The target is an ABM domain-containing protein from Actinomycetes.

Target sequence: MTSAGSNEGGTVLELVVFRAKEGVTRERLLGTVDAVSEWARAQPGFVSRDLTYDAAGDRWVEMIWWTSTADAEASVKAAETSDLCAPMFALIDPESMLFLHGVPQIERVVA

Starting nanobody, numbered sequentially along the chain: QVQLQESGGGLVQAGGSLRLSCAASGRTESINSMGWFRKAPGKEREFVAAINLLTDTTYYADSVKGRFAFSRDNAKNTVYLQMNSLKPEDTAVYYCVASNFPYRPLKTEEDVDYWGQGTQVTVSS

A model of the two together, with the target as the first chain:
Amino acid sequence: MTSAGSNEGGTVLELVVFRAKEGVTRERLLGTVDAVSEWARAQPGFVSRDLTYDAAGDRWVEMIWWTSTADAEASVKAAETSDLCAPMFALIDPESMLFLHGVPQIERVVA
Amino acid sequence: QVQLQESGGGLVQAGGSLRLSCAASGRTESINSMGWFRKAPGKEREFVAAINLLTDTTYYADSVKGRFAFSRDNAKNTVYLQMNSLKPEDTAVYYCVASNFPYRPLKTEEDVDYWGQGTQVTVSS
């Protein structure tokens, strides 16, 4: 099942940029991704998740859309105790992380 | 990077109060958690308190619950620790700490990205 083109359902972007810890391969980090998606789908207000990799900077960019800021913030608290998220979190270099919530300022522009 | 500057330490009698401040400067927009550790003579540094700046959730060591409380001034990138009912065993150097990582509380030294230089709190009996 895919939600292709459902960007319009989310009102808050959660943007996360991070590097993995020294010695962590892309394959090893990718091995933790499905568990986090399973967890995210169960969270109130979840809309969509994208994870991309910037090879030039050796860093990951995560984009999660939520229906509200309250739901996004609640998900952060829930993630603290998630057995599904813990393996991925253990591979992240915490100091490298940029984390923010963005609120759309324009309607989505499409070709 | 991020610099953390503590203030408000000093000498106080048992039962008294102090308010510690920690001001963050530099790339402060990346900070998602702040807190306090302390080091008493002859002891390891230990967790005192932490706050998740995204959710306003606070965490306290058992030894300080009910006596210590967080507050913050968003406009000044500053957190405060109100310390009431102080005991001689609260005597320590108190370090402000911060992390960019929002998914766990700042409870161990491994969780800390940035350390302040420390401020002395002395509680006389």

All structures and binding effects here are model predictions, and experiments might show something different.

The first candidate puts valine in place of the nanobody's Tyr59 in CDR2, and leucine and histidine in place of Asn100 and Pro102 in CDR3. It is strongly disfavored by the calculation against the template, the leading design at any point, here the starting one. Tyr59 hydrogen-bonds to the target's Glu80 and Asn100 to its Glu95 backbone, while Pro102 rests on its Met97 and Phe99. The variant has no reliable pose. Neither valine nor leucine has a hydrogen-bonding side chain, which may contribute.

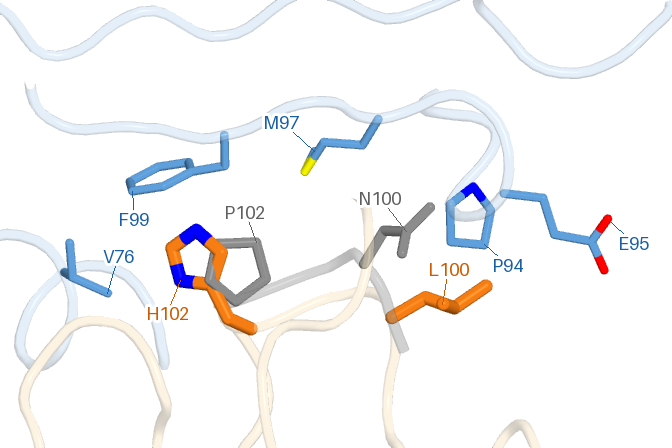
Leucine for Asn100 and histidine for Pro102 near the target's Glu95, Met97 and Phe99, with old side chains gray, new ones orange and target residues blue. Throughout, dashed lines are the polar contacts of just the one model drawn; the description keeps to bonds found in a majority of the models.

Glycine in place of Leu54, serine in place of Phe101 and lysine in place of Arg104 are predicted to impair binding severely. In the template, Leu54 lies on the target's Phe99, Phe101 sits among its Phe89, Ile92, Pro94 and Met97, and Arg104 only grazes the surface. The variant cannot be placed with confidence, plausibly because so much nonpolar surface is gone.

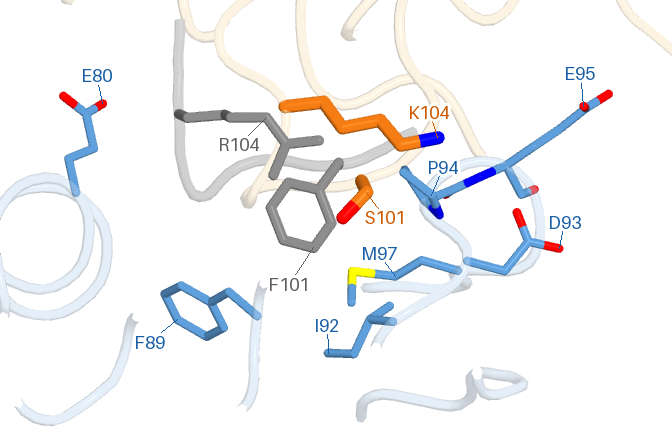
Serine for Phe101 and lysine for Arg104, laid onto the template's pose near the target's Phe89, Ile92, Pro94 and Met97.

With isoleucine alone in place of Arg104, the nanobody is expected to be a weaker binder. Arginine brushes the target's Glu80 and Pro94, and isoleucine only Glu80. Such faint contacts explain little, though a positive charge may suit this acidic neighborhood.

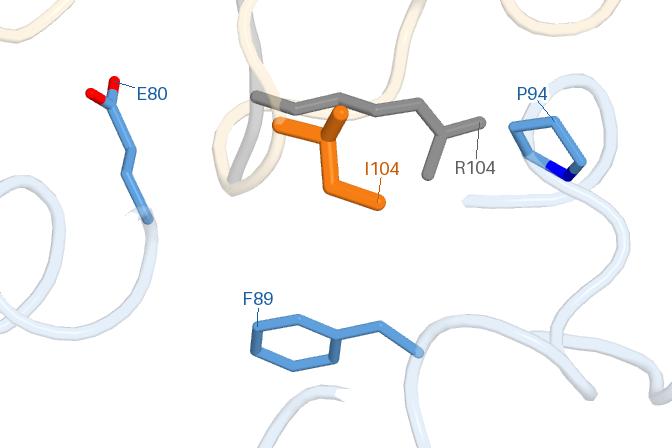
Isoleucine for Arg104, with the target's Glu80, Phe89 and Pro94.

Isoleucine in place of Leu54, glycine in place of Pro105 and asparagine in place of Asp113 leave predicted binding about the same. Ile54 reaches the target's Val76 as well as Phe99, Gly105 trades proline's packing on Glu80 for a backbone hydrogen bond, and Asn113 removes a negative charge beside Glu95. However, Asp113's hydrogen bond to the Glu95 backbone goes, as do contacts made by the binder's Asn100 and Tyr114. Gains and losses may cancel, and the template stays.

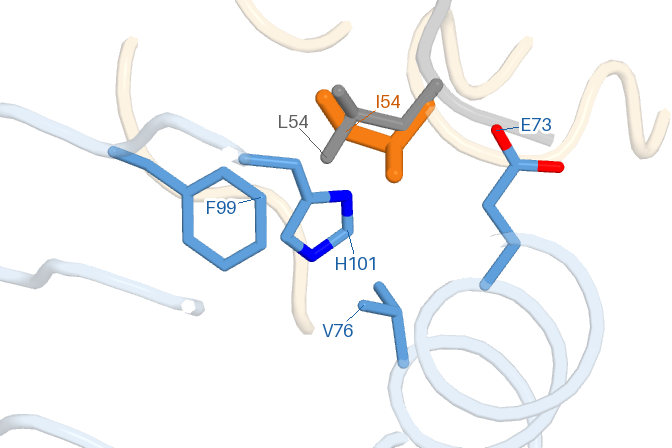
Isoleucine for Leu54, near the target's Glu73, Val76, Phe99 and His101.

Tyrosine in place of Asp111 in CDR3 is computed to be neutral and is not kept. Neither side chain makes lasting contact with the target.

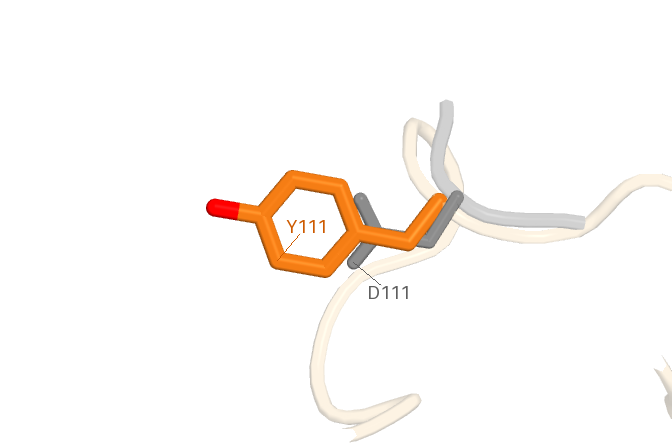
Tyrosine for Asp111, with no target residue close enough to be drawn.

The calculation heavily disfavors a candidate with phenylalanine in place of Asn32 in CDR1, isoleucine in place of Phe101 and arginine in place of Tyr103. Asn32 only skims the target's Phe99, but Tyr103 spans its Val76, Ala79, Phe89, Met97 and Phe99, next to the Phe101 patch. No dependable pose emerges. Losing both rings and putting a charge on this greasy surface is a likely cause.

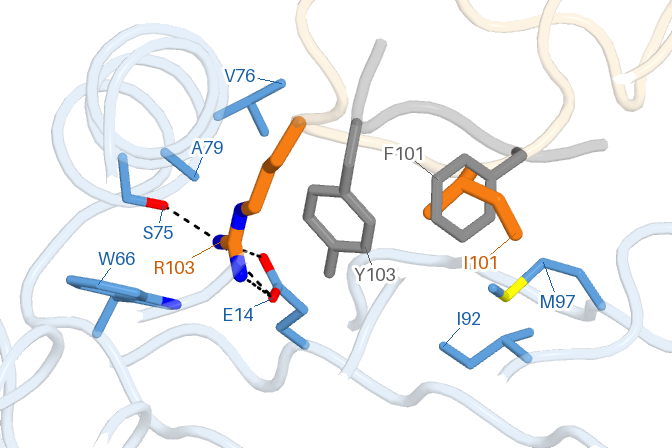
Arginine for Tyr103 and isoleucine for Phe101, with target residues including Val76, Ala79, Ile92 and Met97.

Serine in place of Thr57 in CDR2 makes no real difference to predicted binding. Both small hydroxyl side chains just reach the target's Lys77. The binder's Tyr59 gains a hydrogen bond to that lysine and its Thr55 settles on Val76, without evident benefit, so the template is unchanged.

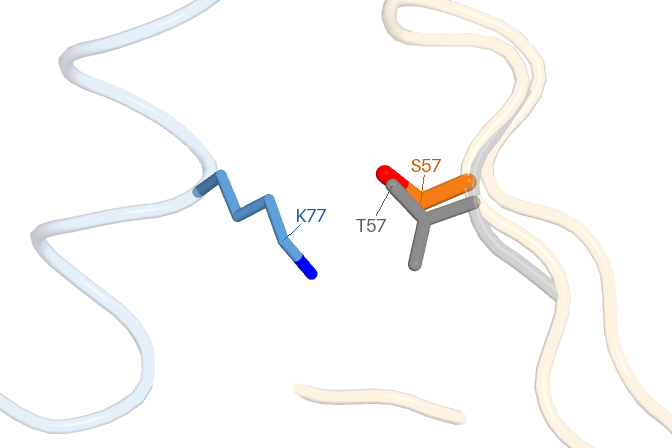
Serine for Thr57, beside the target's Lys77.

Tyrosine in place of Phe101, isoleucine in place of Pro102 and serine in place of Arg104 are computed to be highly unfavorable. The template's contacts with the target's Phe89, Ile92, Met97 and Phe99 give way to an uncertain pose. A hydroxyl may fit poorly in the nonpolar patch, and losing proline may loosen CDR3, but the effects cannot be separated.

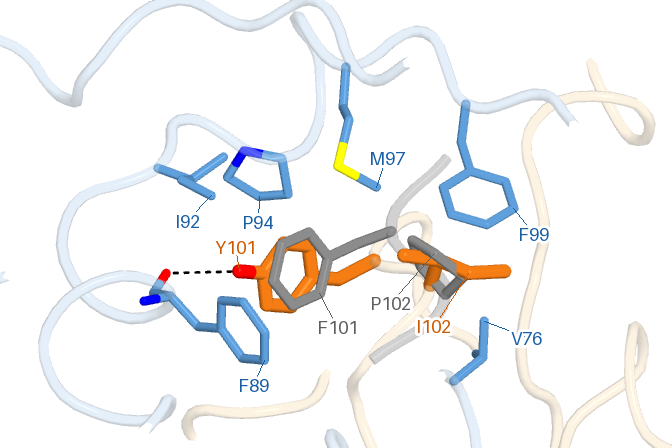
Tyrosine for Phe101 and isoleucine for Pro102, near the target's Phe89, Ile92, Met97 and Phe99.

Taken alone, isoleucine in place of Leu54 is predicted to improve binding, and this candidate becomes the template. Position 54 still lies on the target's Phe99, while the neighboring Thr55 gains Val76 and Asn100 loses Met97. Isoleucine branches closer to the backbone, which may seat CDR2 better between the target's helix and strand. The other swaps in the earlier candidate with Ile54 apparently masked this gain.

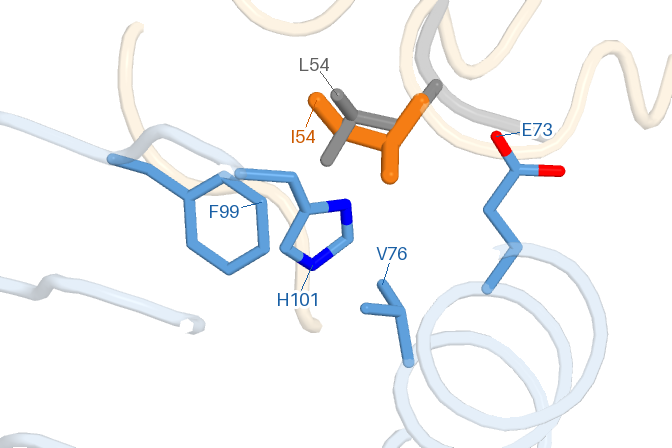
Isoleucine for Leu54, with the target's Glu73, Val76, Phe99 and His101.

A candidate with phenylalanine in place of Glu29 in CDR1 is expected to bind about as well as the template, which stays. Glutamate has no stable contact, whereas the ring reaches the target's Leu98. The binder's Asn100 regains Met97 and its Tyr114 leaves Glu95. Extra nonpolar contact at this edge seems to add little.

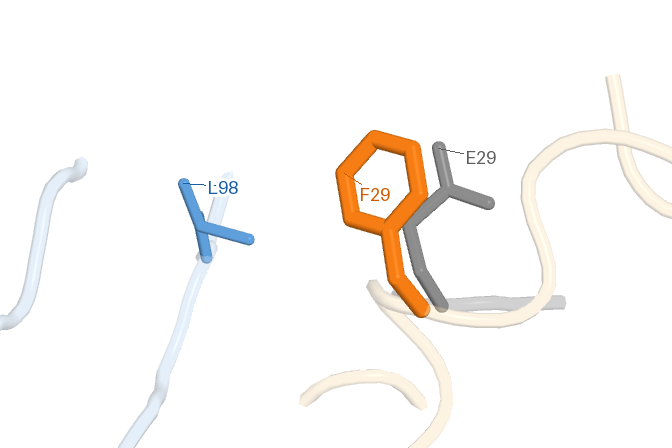
Phenylalanine for Glu29, next to the target's Leu98.

Threonine in place of Asn52 in CDR2 is disfavored by the calculation. Asparagine lightly touches the target's Val76 and Glu80, and threonine holds neither, although the binder's Thr55 picks up Lys77. The longer amide may help at the helix or support the loop's shape.

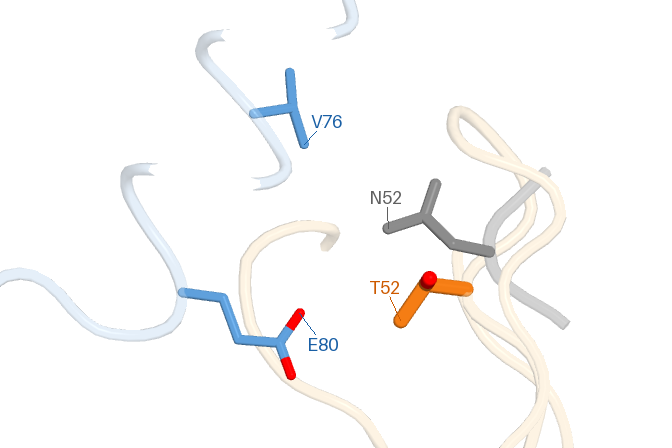
Threonine for Asn52, near the target's Val76 and Glu80.

Glutamine in place of Ser33 in CDR1, serine in place of Thr57 and alanine in place of Asp113 give what is expected to be a stronger binder, and all are carried into the template. Position 33 stays clear of the target, and Ser57 lies against Lys77 as threonine does. Asp113 presses a like charge against the target's Glu95, which alanine hardly reaches. The binder's Asn32, Thr55 and Asn100 gain packing on Phe99, Lys77 and Met97, respectively, while Pro102 leaves Met97 and packing on Glu95 thins. Relief of repulsion is plausible, but it is not isolated, and the earlier candidate with uncharged Asn113 shows no net gain.

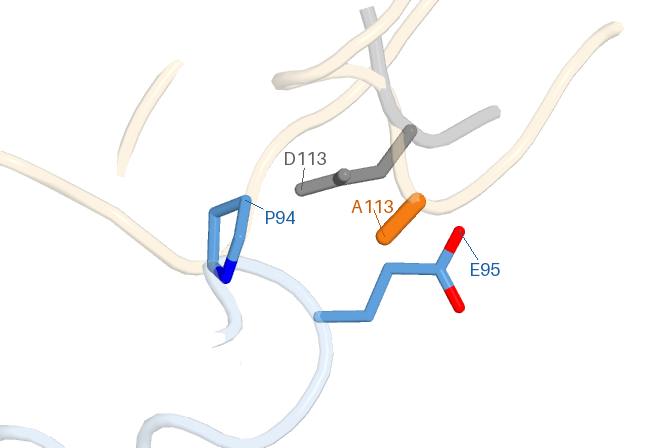
Alanine for Asp113, near the target's Pro94 and Glu95.

On this template, isoleucine in place of Arg104 is computed to be unfavorable. Arginine now hydrogen-bonds to the backbone of the target's Phe89, whereas isoleucine makes no lasting contact. The salt bridge from the binder's Glu110 to the target's Lys21 also disappears. Both results for this swap suggest that a long, positively charged side chain suits the position.

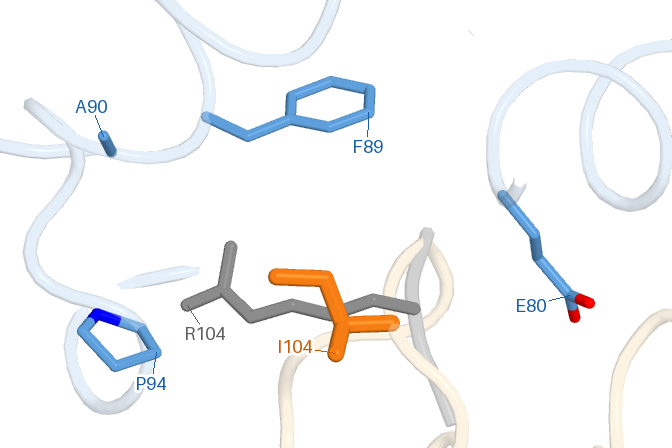
Isoleucine for Arg104, with the target's Glu80, Phe89, Ala90 and Pro94.

Serine in place of Gln33, leucine in place of Ile54 and leucine in place of Lys107 in CDR3 are predicted to impair binding greatly. Positions 33 and 107 stay off the target, and Leu54 keeps Val76 and Phe99 but loses Glu73. The binder's Asn32 leaves Phe99 and its Tyr59 loses the bond to Lys77, while Asn52, Asn100 and Tyr103 gain contacts. The direction fits the earlier preference for isoleucine, but the contacts do not account for the size of the drop.

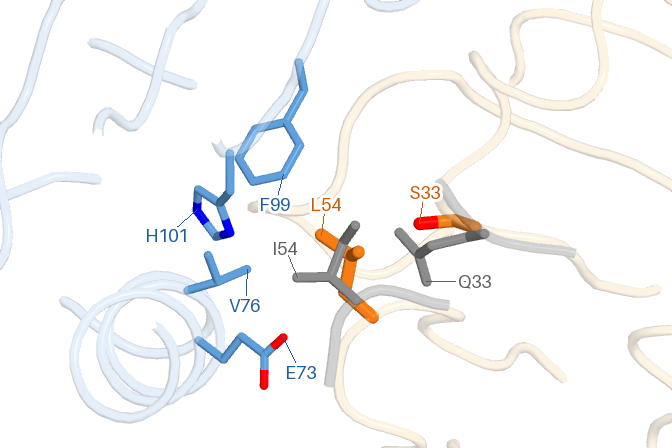
Leucine for Ile54 and serine for Gln33, with the target's Glu73, Val76, Phe99 and His101.

With phenylalanine in place of Ile54, the candidate is expected to be a much weaker binder. The ring keeps isoleucine's contacts with the target's Glu73, Val76 and Phe99 and adds His101, while the binder's Tyr103 gains Glu14. More contact does not explain a loss, though the ring may be too bulky to sit comfortably between helix and strand.

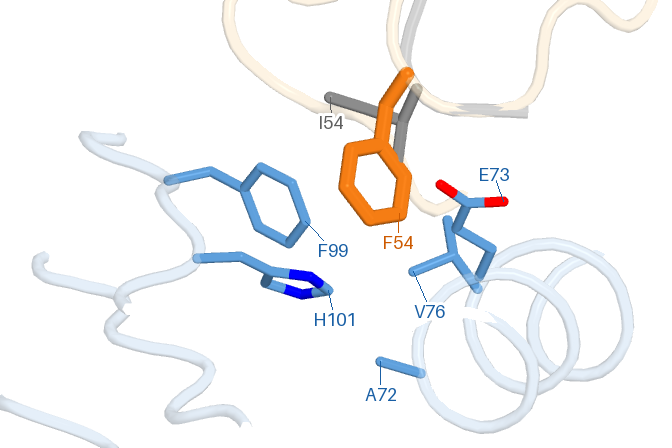
Phenylalanine for Ile54, among the target's Ala72, Glu73, Val76, Phe99 and His101.

Asparagine in place of Ile54, arginine in place of Ser57 and phenylalanine in place of Pro102 are sharply disfavored by the calculation. In the template, Ile54 and Pro102 both lie on the target's Phe99, and Ser57 on its Lys77. The variant finds no convincing pose. A polar group on nonpolar surface, a positive charge beside lysine and a bulky ring replacing proline could each contribute.

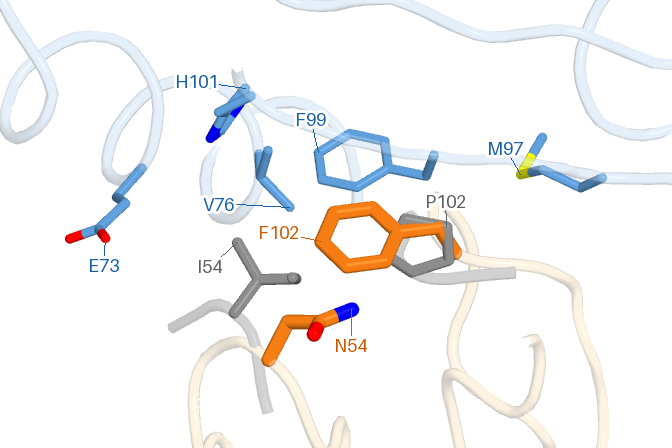
Phenylalanine for Pro102 and asparagine for Ile54, near the target's Val76, Met97 and Phe99.

The best design overall carries Gln33, Ile54, Ser57 and Ala113. It is expected to be a much stronger binder than the starting nanobody, and its interface is modelled with confidence.

Final sequence: QVQLQESGGGLVQAGGSLRLSCAASGRTESINQMGWFRKAPGKEREFVAAINLITDSTYYADSVKGRFAFSRDNAKNTVYLQMNSLKPEDTAVYYCVASNFPYRPLKTEEDVAYWGQGTQVTVSS

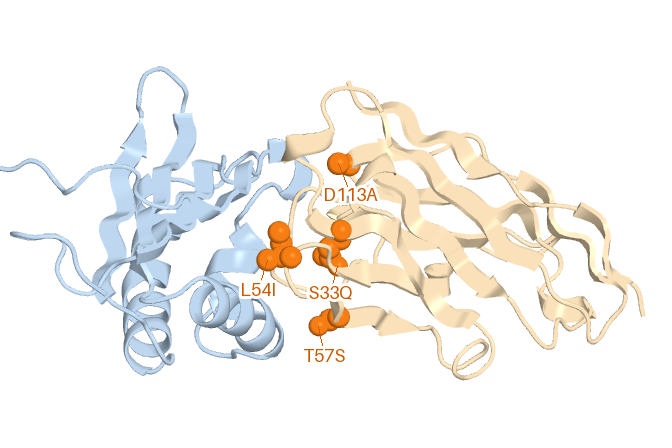
The whole final complex, with the target pale blue, the binder pale orange and the side chains that differ from the start as orange spheres.

The predictions favor a binder that covers the target's nonpolar surface at Val76, Phe89, Ile92, Pro94, Met97 and Phe99. The binder's Phe101 and Tyr103 supply rings for it, with Pro102 between them, although these positions are only ever changed alongside others. Position 54 is best served by a medium aliphatic side chain, with isoleucine ahead of leucine and far ahead of phenylalanine.

Around that core, the favored design keeps polar partners: Tyr59 for the target's Lys77 and Glu80, Asn100 for the Glu95 backbone, Tyr103's hydroxyl for Glu14, Arg104 for the Phe89 backbone and Glu110 for Lys21. Serine or threonine serves at 57, and a small neutral residue at 113 beside the target's Glu95 is reasonable, though untested alone. Aromatic swaps at 29 and 111 bring no predicted gain. The calculations argue against threonine at 52, isoleucine at 104, extra bulk at 54 and combinations of swaps that disturb the Phe101 to Tyr103 stretch.